# Side-chain substitutions in a minibinder against a bacterial archease

A tryptophan on a β-strand is the most distinctive residue of this site on the target, a bacterial archease domain-containing protein. Around it lie further strands and an arginine-proline loop.

Target sequence: MNQPTTHVSQTETAQVRWEHFPHQADMGVRGIGPTKEAAFEQAAMALTAVITNPESVRPVEAVSITCDAPDDELLLVDWLNALVYEMATRNMLFGRFAVQIHDHRLQATAWGEPVDVARHQPAVEVKGATYTALSVKEEQEPEGCWIAQCVVDV

Starting minibinder, 90 residues: MEITIKIKESDTFEELAEKVKEALEEELKIKEYQEIYDENGNGYIAYFEVEDKDGETASVYLIEFLGTVTLYVYNEDFNISLELVDEDEQ

Co-folded model of the target and the binder:
Amino acid sequence: MNQPTTHVSQTETAQVRWEHFPHQADMGVRGIGPTKEAAFEQAAMALTAVITNPESVRPVEAVSITCDAPDDELLLVDWLNALVYEMATRNMLFGRFAVQIHDHRLQATAWGEPVDVARHQPAVEVKGATYTALSVKEEQEPEGCWIAQCVVDV
Amino acid sequence: MEITIKIKESDTFEELAEKVKEALEEELKIKEYQEIYDENGNGYIAYFEVEDKDGETASVYLIEFLGTVTLYVYNEDFNISLELVDEDEQ
Repeated sequence: MNQPTTHVSQTETAQVRWEHFPHQADMGVRGIGPTKEAAFEQAAMALTAVITNPESVRPVEAVSITCDAPDDELLLVDWLNALVYEMATRNMLFGRFAVQIHDHRLQATAWGEPVDVARHQPAVEVKGATYTALSVKEEQEPEGCWIAQCVVDV
Repeated sequence: MEITIKIKESDTFEELAEKVKEALEEELKIKEYQEIYDENGNGYIAYFEVEDKDGETASVYLIEFLGTVTLYVYNEDFNISLELVDEDEQ
């Protein structure tokens, strides 16, 4: 067996977005999607968007991340802080993410590339995700809309 | 615009990416394409930047992670989706 074969077990087309929201001198990051996983992915997109245009970050290198926390809110903080750590230690930016969550255990891949100052024009360095405005919830309207958010320290 | 891409449960990621590419090329210009495999996390991504005849563009990502395939489309004017079909429907 030279390489594993991957089989399609589920498909979806995700209606997702990310947002920023103001919070004094810092920045709120918010991910929105039809699942908790999609909302976590979009929160990570929002995190990159504090630093650079996520579309400028090419998905040429992958980094695996795992997190384990007591609840969804702490899991989100651990997720975003893991990304901050990897960006800093590898001198990379990430622009795309895949997340799976089971019982507050997160497995993820982040795709990106080494920082290229001329192309990425990084605006700031994110110091970390905080517990401020921290929330992970499913909205009742529209039904099936998950929101994951917190304030990040710049 | 509306594009539905028919796929099978037995398709590999490479086959899925080729089906997506072919379906997009029938109606759109592919301006950029890239495919990455994560050997450590068992994830795959294929990236397409596409343009319609009016110059409107969209970023399209096909992602497979832990058995789940997701298509992300970053322009609401582009309605692009996957449809699982039986092998006889292609």

In the starting model, that tryptophan, target W111, met binder I36, I45 and I63. All structures and outcomes here came from computation, and none was measured. Each mutant carried one binder substitution and was compared with the reference, the best design up to that point.

## 1. E9D

Shortening this loop glutamate to aspartate left predicted affinity about the same, and the start remained the reference. E9 had grazed target H7 and V8, while D9, in a shifted pose, grazed target P4. The charge was conserved and both contacts were marginal, so probably little was at stake.

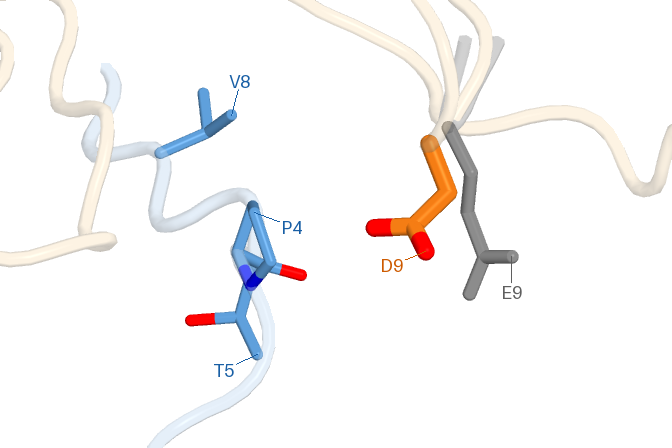
E9D, with the old side chain in gray, the new one in orange, and target P4, T5 and V8 in blue. In every panel, a dashed line is a polar contact in that particular model; a bond that most other predictions lack is treated as absent in the text.

## 2. Q34I

Predicted affinity increased with Q34I, in strand 2, and this mutant became the reference. Glutamine had only skimmed target R58, P59 and V60, whereas isoleucine settled against V60, plausibly a better nonpolar match. Among other changes, binder E32 gained a salt bridge to target R58 and binder Y47 reached target P59.

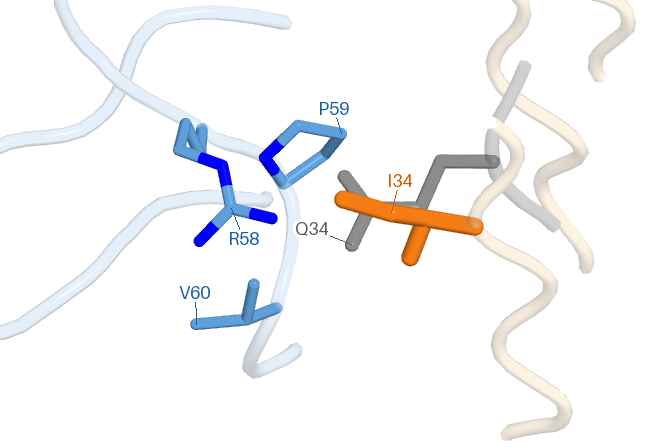
Q34I beside target R58, P59 and V60.

## 3. Y61W

The predicted effect of Y61W, in strand 4, was strongly negative. Tyrosine had rested against target R96, but the mutant could not be placed reliably on the target. The larger indole ring may not have fitted beside the arginine.

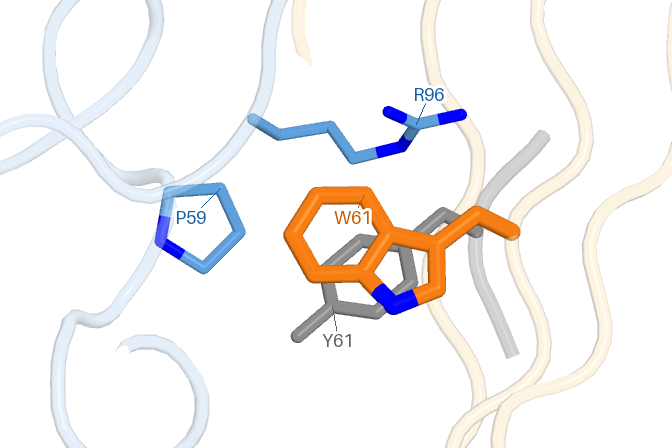
Y61W with target P59 and R96.

## 4. T70Y

Computed binding went down with T70Y, in strand 5. Threonine had only brushed target S9, while tyrosine lay against target E12. Elsewhere, binder Y61 and Y74 gained hydrogen bonds, and Y74 lost contact with target E55. These changes did not readily explain the decline.

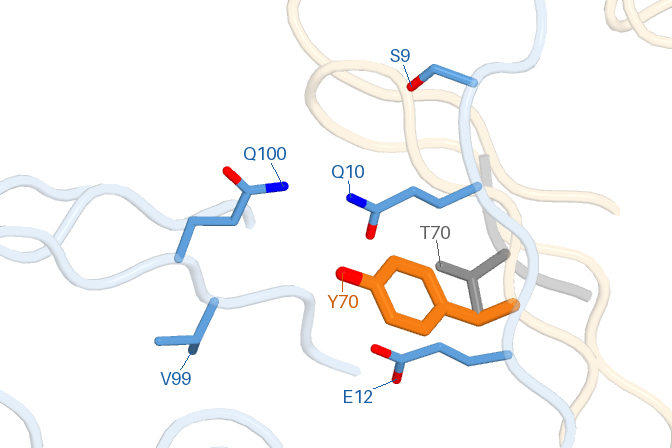
T70Y near target S9, Q10, E12, V99 and Q100.

## 5. F65A

F65A, in strand 4, was expected to reduce affinity greatly. The phenyl ring had covered target A98, V99, Q100, Q107, A108 and T109; with alanine, no dependable model of the complex emerged. A methyl group presumably left too much of this broad strand surface uncovered.

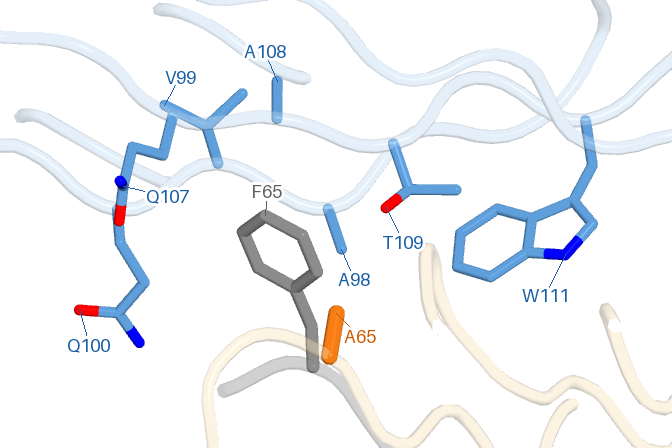
F65A with target A98 to Q100, Q107 to T109, and W111.

## 6. I63V

Trimming I63 to valine, also in strand 4, decreased predicted affinity. Both side chains touched target W111. Valine keeps the branching of isoleucine but has one carbon fewer, so it may have filled the space against the indole less completely.

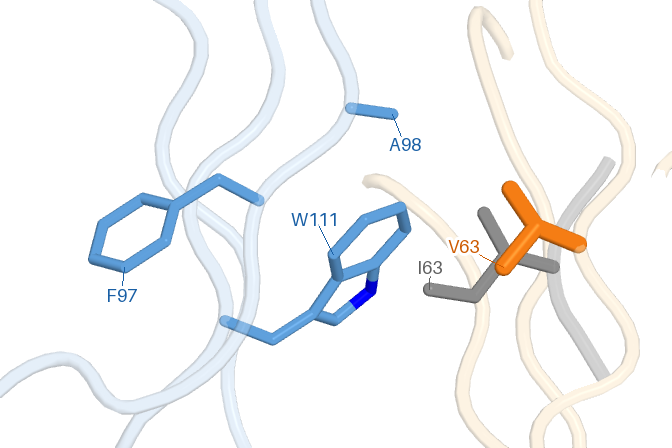
I63V beside target F97, A98 and W111.

## 7. I63L

Leucine at the same position was predicted to be very harmful. Where isoleucine had contacted target W111, the mutant gave no trustworthy binding arrangement. The two residues are isomers that branch at different carbons, suggesting that shape mattered here as well as hydrophobicity. The reference still carried only Q34I.

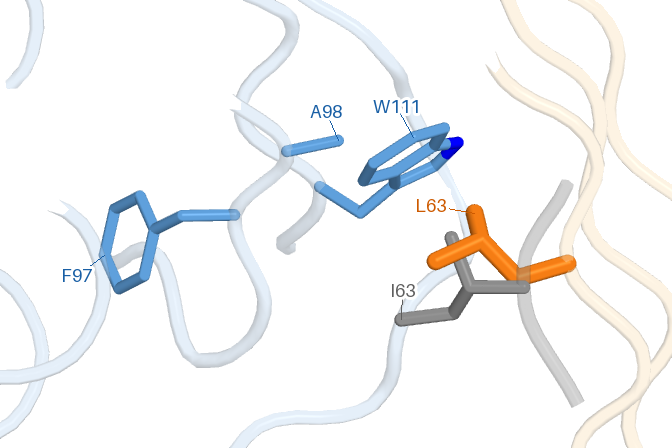
I63L with target F97, A98 and W111.

## 8. I36T

Computed binding went up sharply with I36T, in strand 2, which joined Q34I in the reference. Isoleucine had leaned on target V60. Threonine kept that contact, added target E61 and W111, and hydrogen-bonded to the backbone of target P59. Its hydroxyl and methyl groups probably suited a spot where polar backbone lay beside nonpolar side chains. Binder N40 also gained a hydrogen bond to target S64.

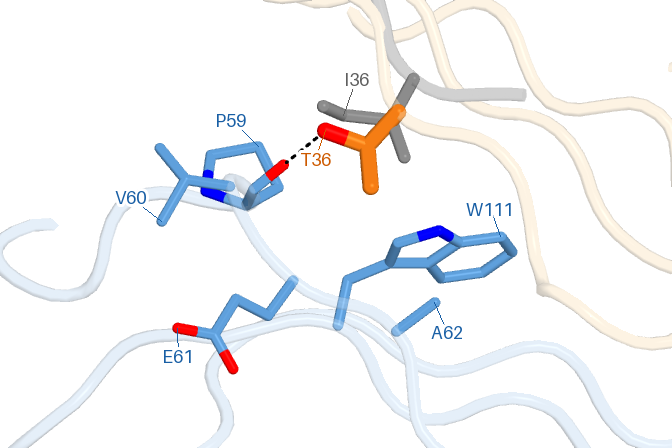
I36T among target P59, V60, E61, A62 and W111.

## 9. T68S

T68S, in strand 5, had an essentially neutral predicted effect and was not kept. Threonine had contacted target H7, while serine met target Q10 as the pose moved. Binder V69 lost its backbone hydrogen bonds to target H7 and S9, suggesting that this pairing was dispensable.

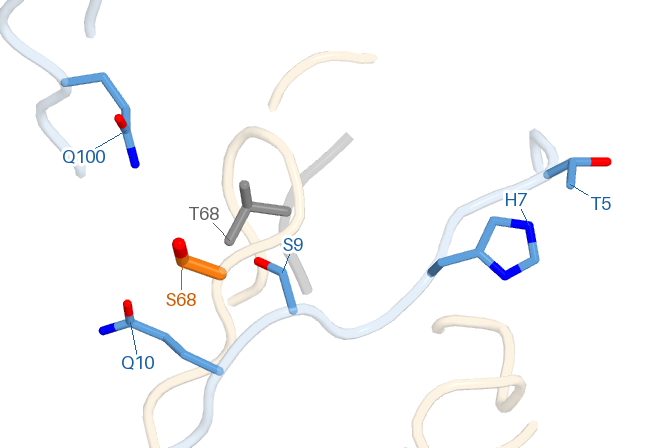
T68S near target T5, H7, S9, Q10 and Q100.

## 10. I45A

Predicted affinity decreased with I45A, in strand 3. Isoleucine had spanned target P59, R96 and W111; alanine reached only W111, and the binder shifted. The larger side chain probably helped seat the binder by linking the target's loop and strand surfaces.

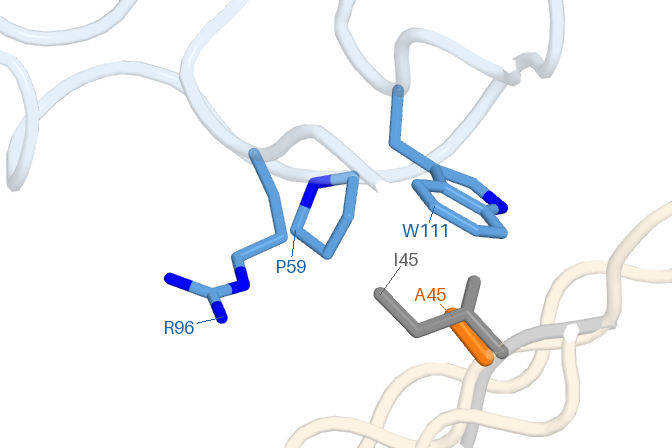
I45A with target P59, R96 and W111.

## 11. F65Y

Adding a hydroxyl through F65Y was predicted to be harmless but brought no clear gain, so the reference stood. Tyrosine covered the same target patch as phenylalanine. It hydrogen-bonded to the backbone of target Q107 and A108, while its own backbone no longer bonded to target Q100. The preserved ring seemed to be what counted.

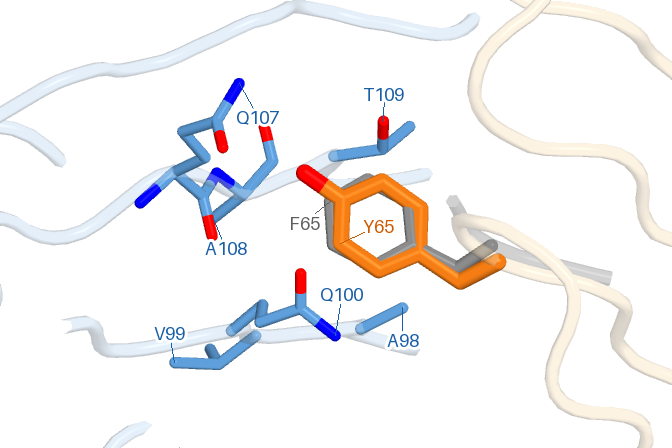
F65Y beside target A98 to Q100 and Q107 to T109.

## 12. F65T

With F65T, computed binding went down steeply. Of the patch under the phenyl ring, threonine retained only target A98, and the backbone hydrogen bond to target Q100 disappeared. The pose changed, and binder L66 lost contact with target Q107. As with alanine, a small side chain apparently could not replace the ring.

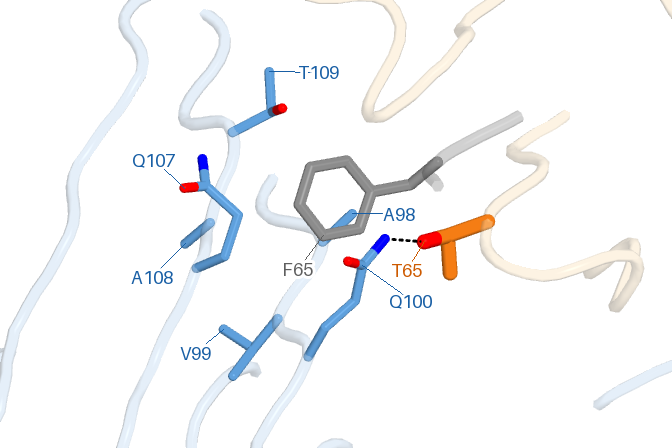
F65T with target A98 to Q100 and Q107 to T109.

## 13. Y37E

Y37E, in strand 2, was expected to enhance affinity and was carried forward with Q34I and I36T. Tyrosine and glutamate alike made only glancing contact with target A62. Elsewhere, the backbone of binder V73 gained a hydrogen bond to target T13, and binder D38 lost one to target S64. The contacts left the improvement unexplained.

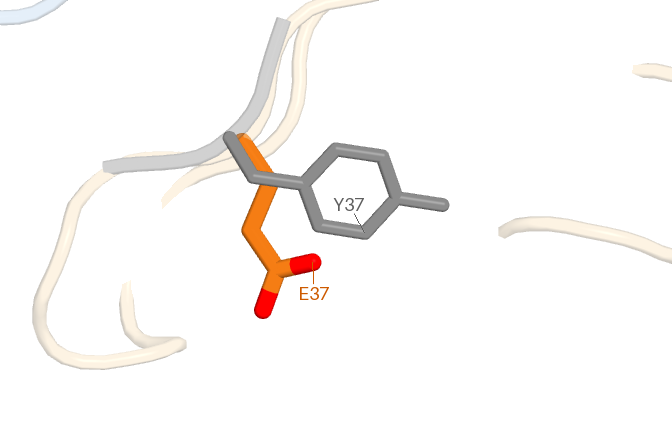
Y37E, with no target residue near enough to be drawn.

## 14. S81D

Predicted affinity hardly moved with S81D, in strand 6, and serine was retained. It had lightly touched target Q10, while aspartate found no consistent partner. This position probably lay too far toward the rim for the added charge to matter.

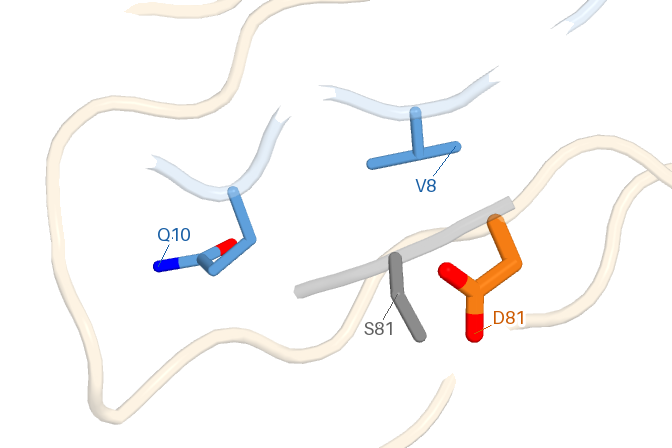
S81D with target V8 and Q10.

## 15. E32D

Computed binding stayed about level with E32D, in strand 2, leaving the reference unchanged. Glutamate had both lain along target R58 and formed a salt bridge with it. The shorter aspartate kept only the salt bridge, which appeared to be enough.

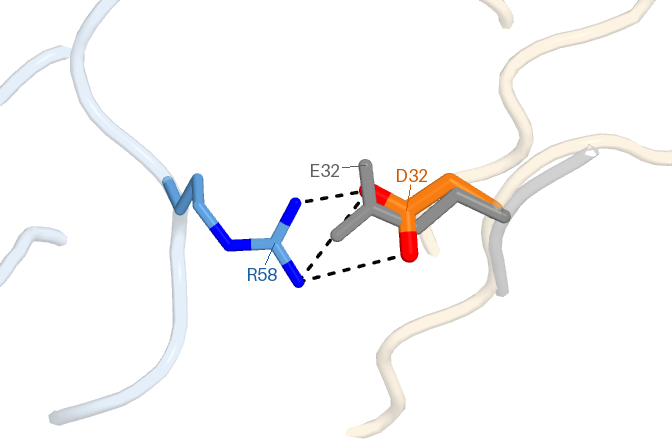
E32D beside target R58.

## 16. F65H

The predicted effect of F65H was negative. Histidine kept the contacts with target A98, V99, Q100 and A108 and the backbone hydrogen bond to Q100, but lost target Q107 and T109. Its smaller, more polar ring seemed a partial replacement, consistent with a milder penalty than those of alanine and threonine.

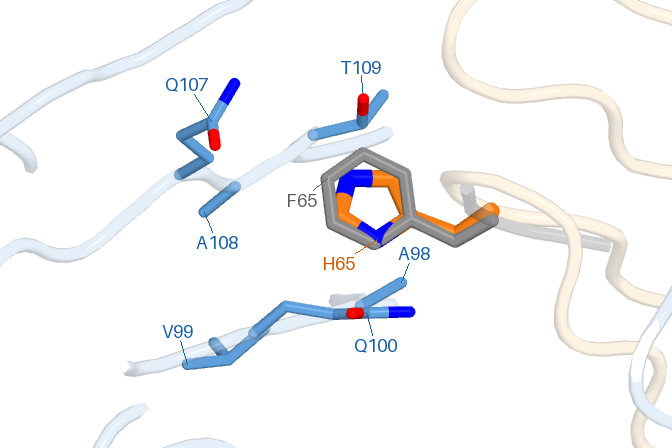
F65H near target A98 to Q100 and Q107 to T109.

## 17. I34W

I34W, in strand 2, was predicted to be harmful. Isoleucine in this reference touched target R58, P59 and V60, whereas tryptophan met only V60. The rigid indole, despite its size, may have followed this surface less closely than a compact aliphatic group.

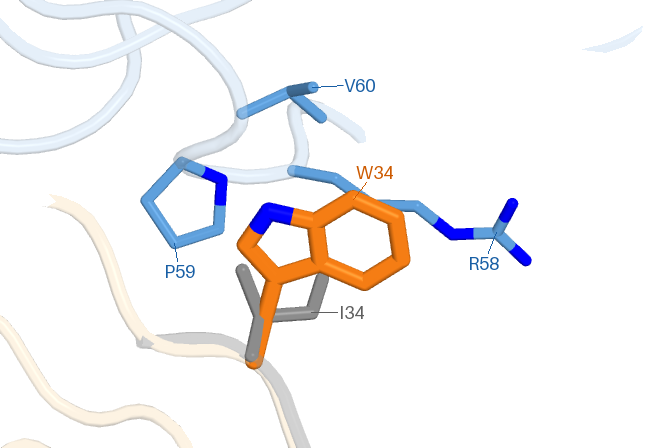
I34W with target R58, P59 and V60.

## 18. Y74E

Y74E, in strand 5, made little difference to predicted affinity and was not adopted. Tyrosine had contacted target T13 and R96, hydrogen-bonding to the latter. Glutamate formed a salt bridge with R96 but also sat against the negatively charged target E55, so attraction and repulsion may have cancelled.

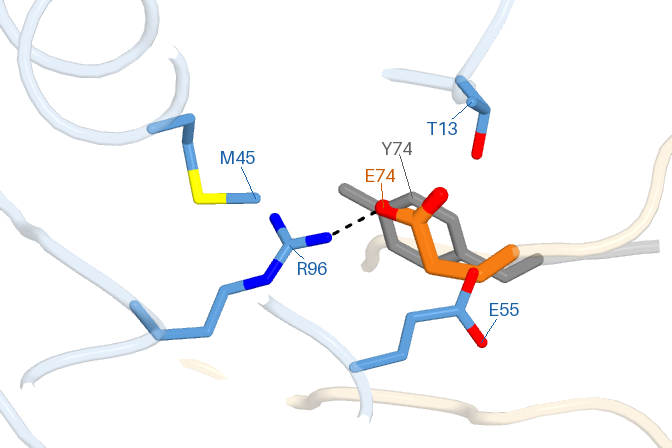
Y74E among target T13, M45, E55 and R96.

## The final design and the target's preferences

The best design in the series combined Q34I, I36T and Y37E. Its predicted binding was far better than that of the start, and its interface was modelled with confidence.

Final sequence: MEITIKIKESDTFEELAEKVKEALEEELKIKEYIETEDENGNGYIAYFEVEDKDGETASVYLIEFLGTVTLYVYNEDFNISLELVDEDEQ

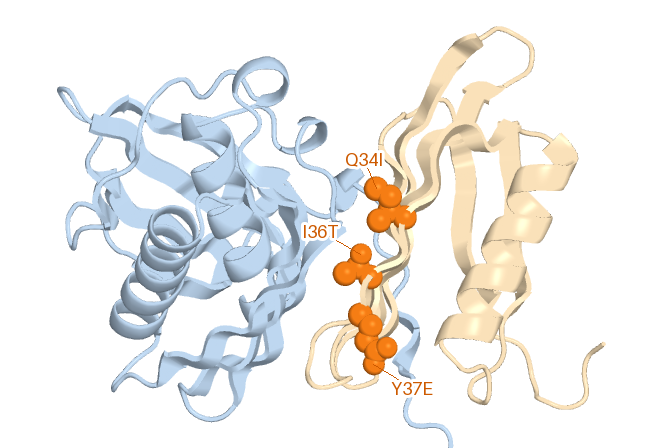
The whole final complex, with the target in pale blue, the binder in pale orange, and the side chains from Q34I, I36T and Y37E as orange spheres.

The predictions favored a closely fitted nonpolar center. Binder position 65 needed phenylalanine or tyrosine over target A98 to Q100 and Q107 to T109. Isoleucine was preferred at binder 63 against target W111, at 45 across target P59, R96 and W111, and at 34 beside target V60.

Around that center, the predictions favored threonine at binder 36, bonded to the backbone of target P59, and accepted either acidic residue at 32, opposite target R58. Glutamate was preferred to tyrosine at binder 37 for no evident structural reason, and positions 9, 68, 74 and 81 tolerated the substitutions tried.

The changes to avoid, by the same predictions, were smaller side chains at binder 45, 63 or 65, leucine at 63, tryptophan at 34 or 61, and tyrosine at 70.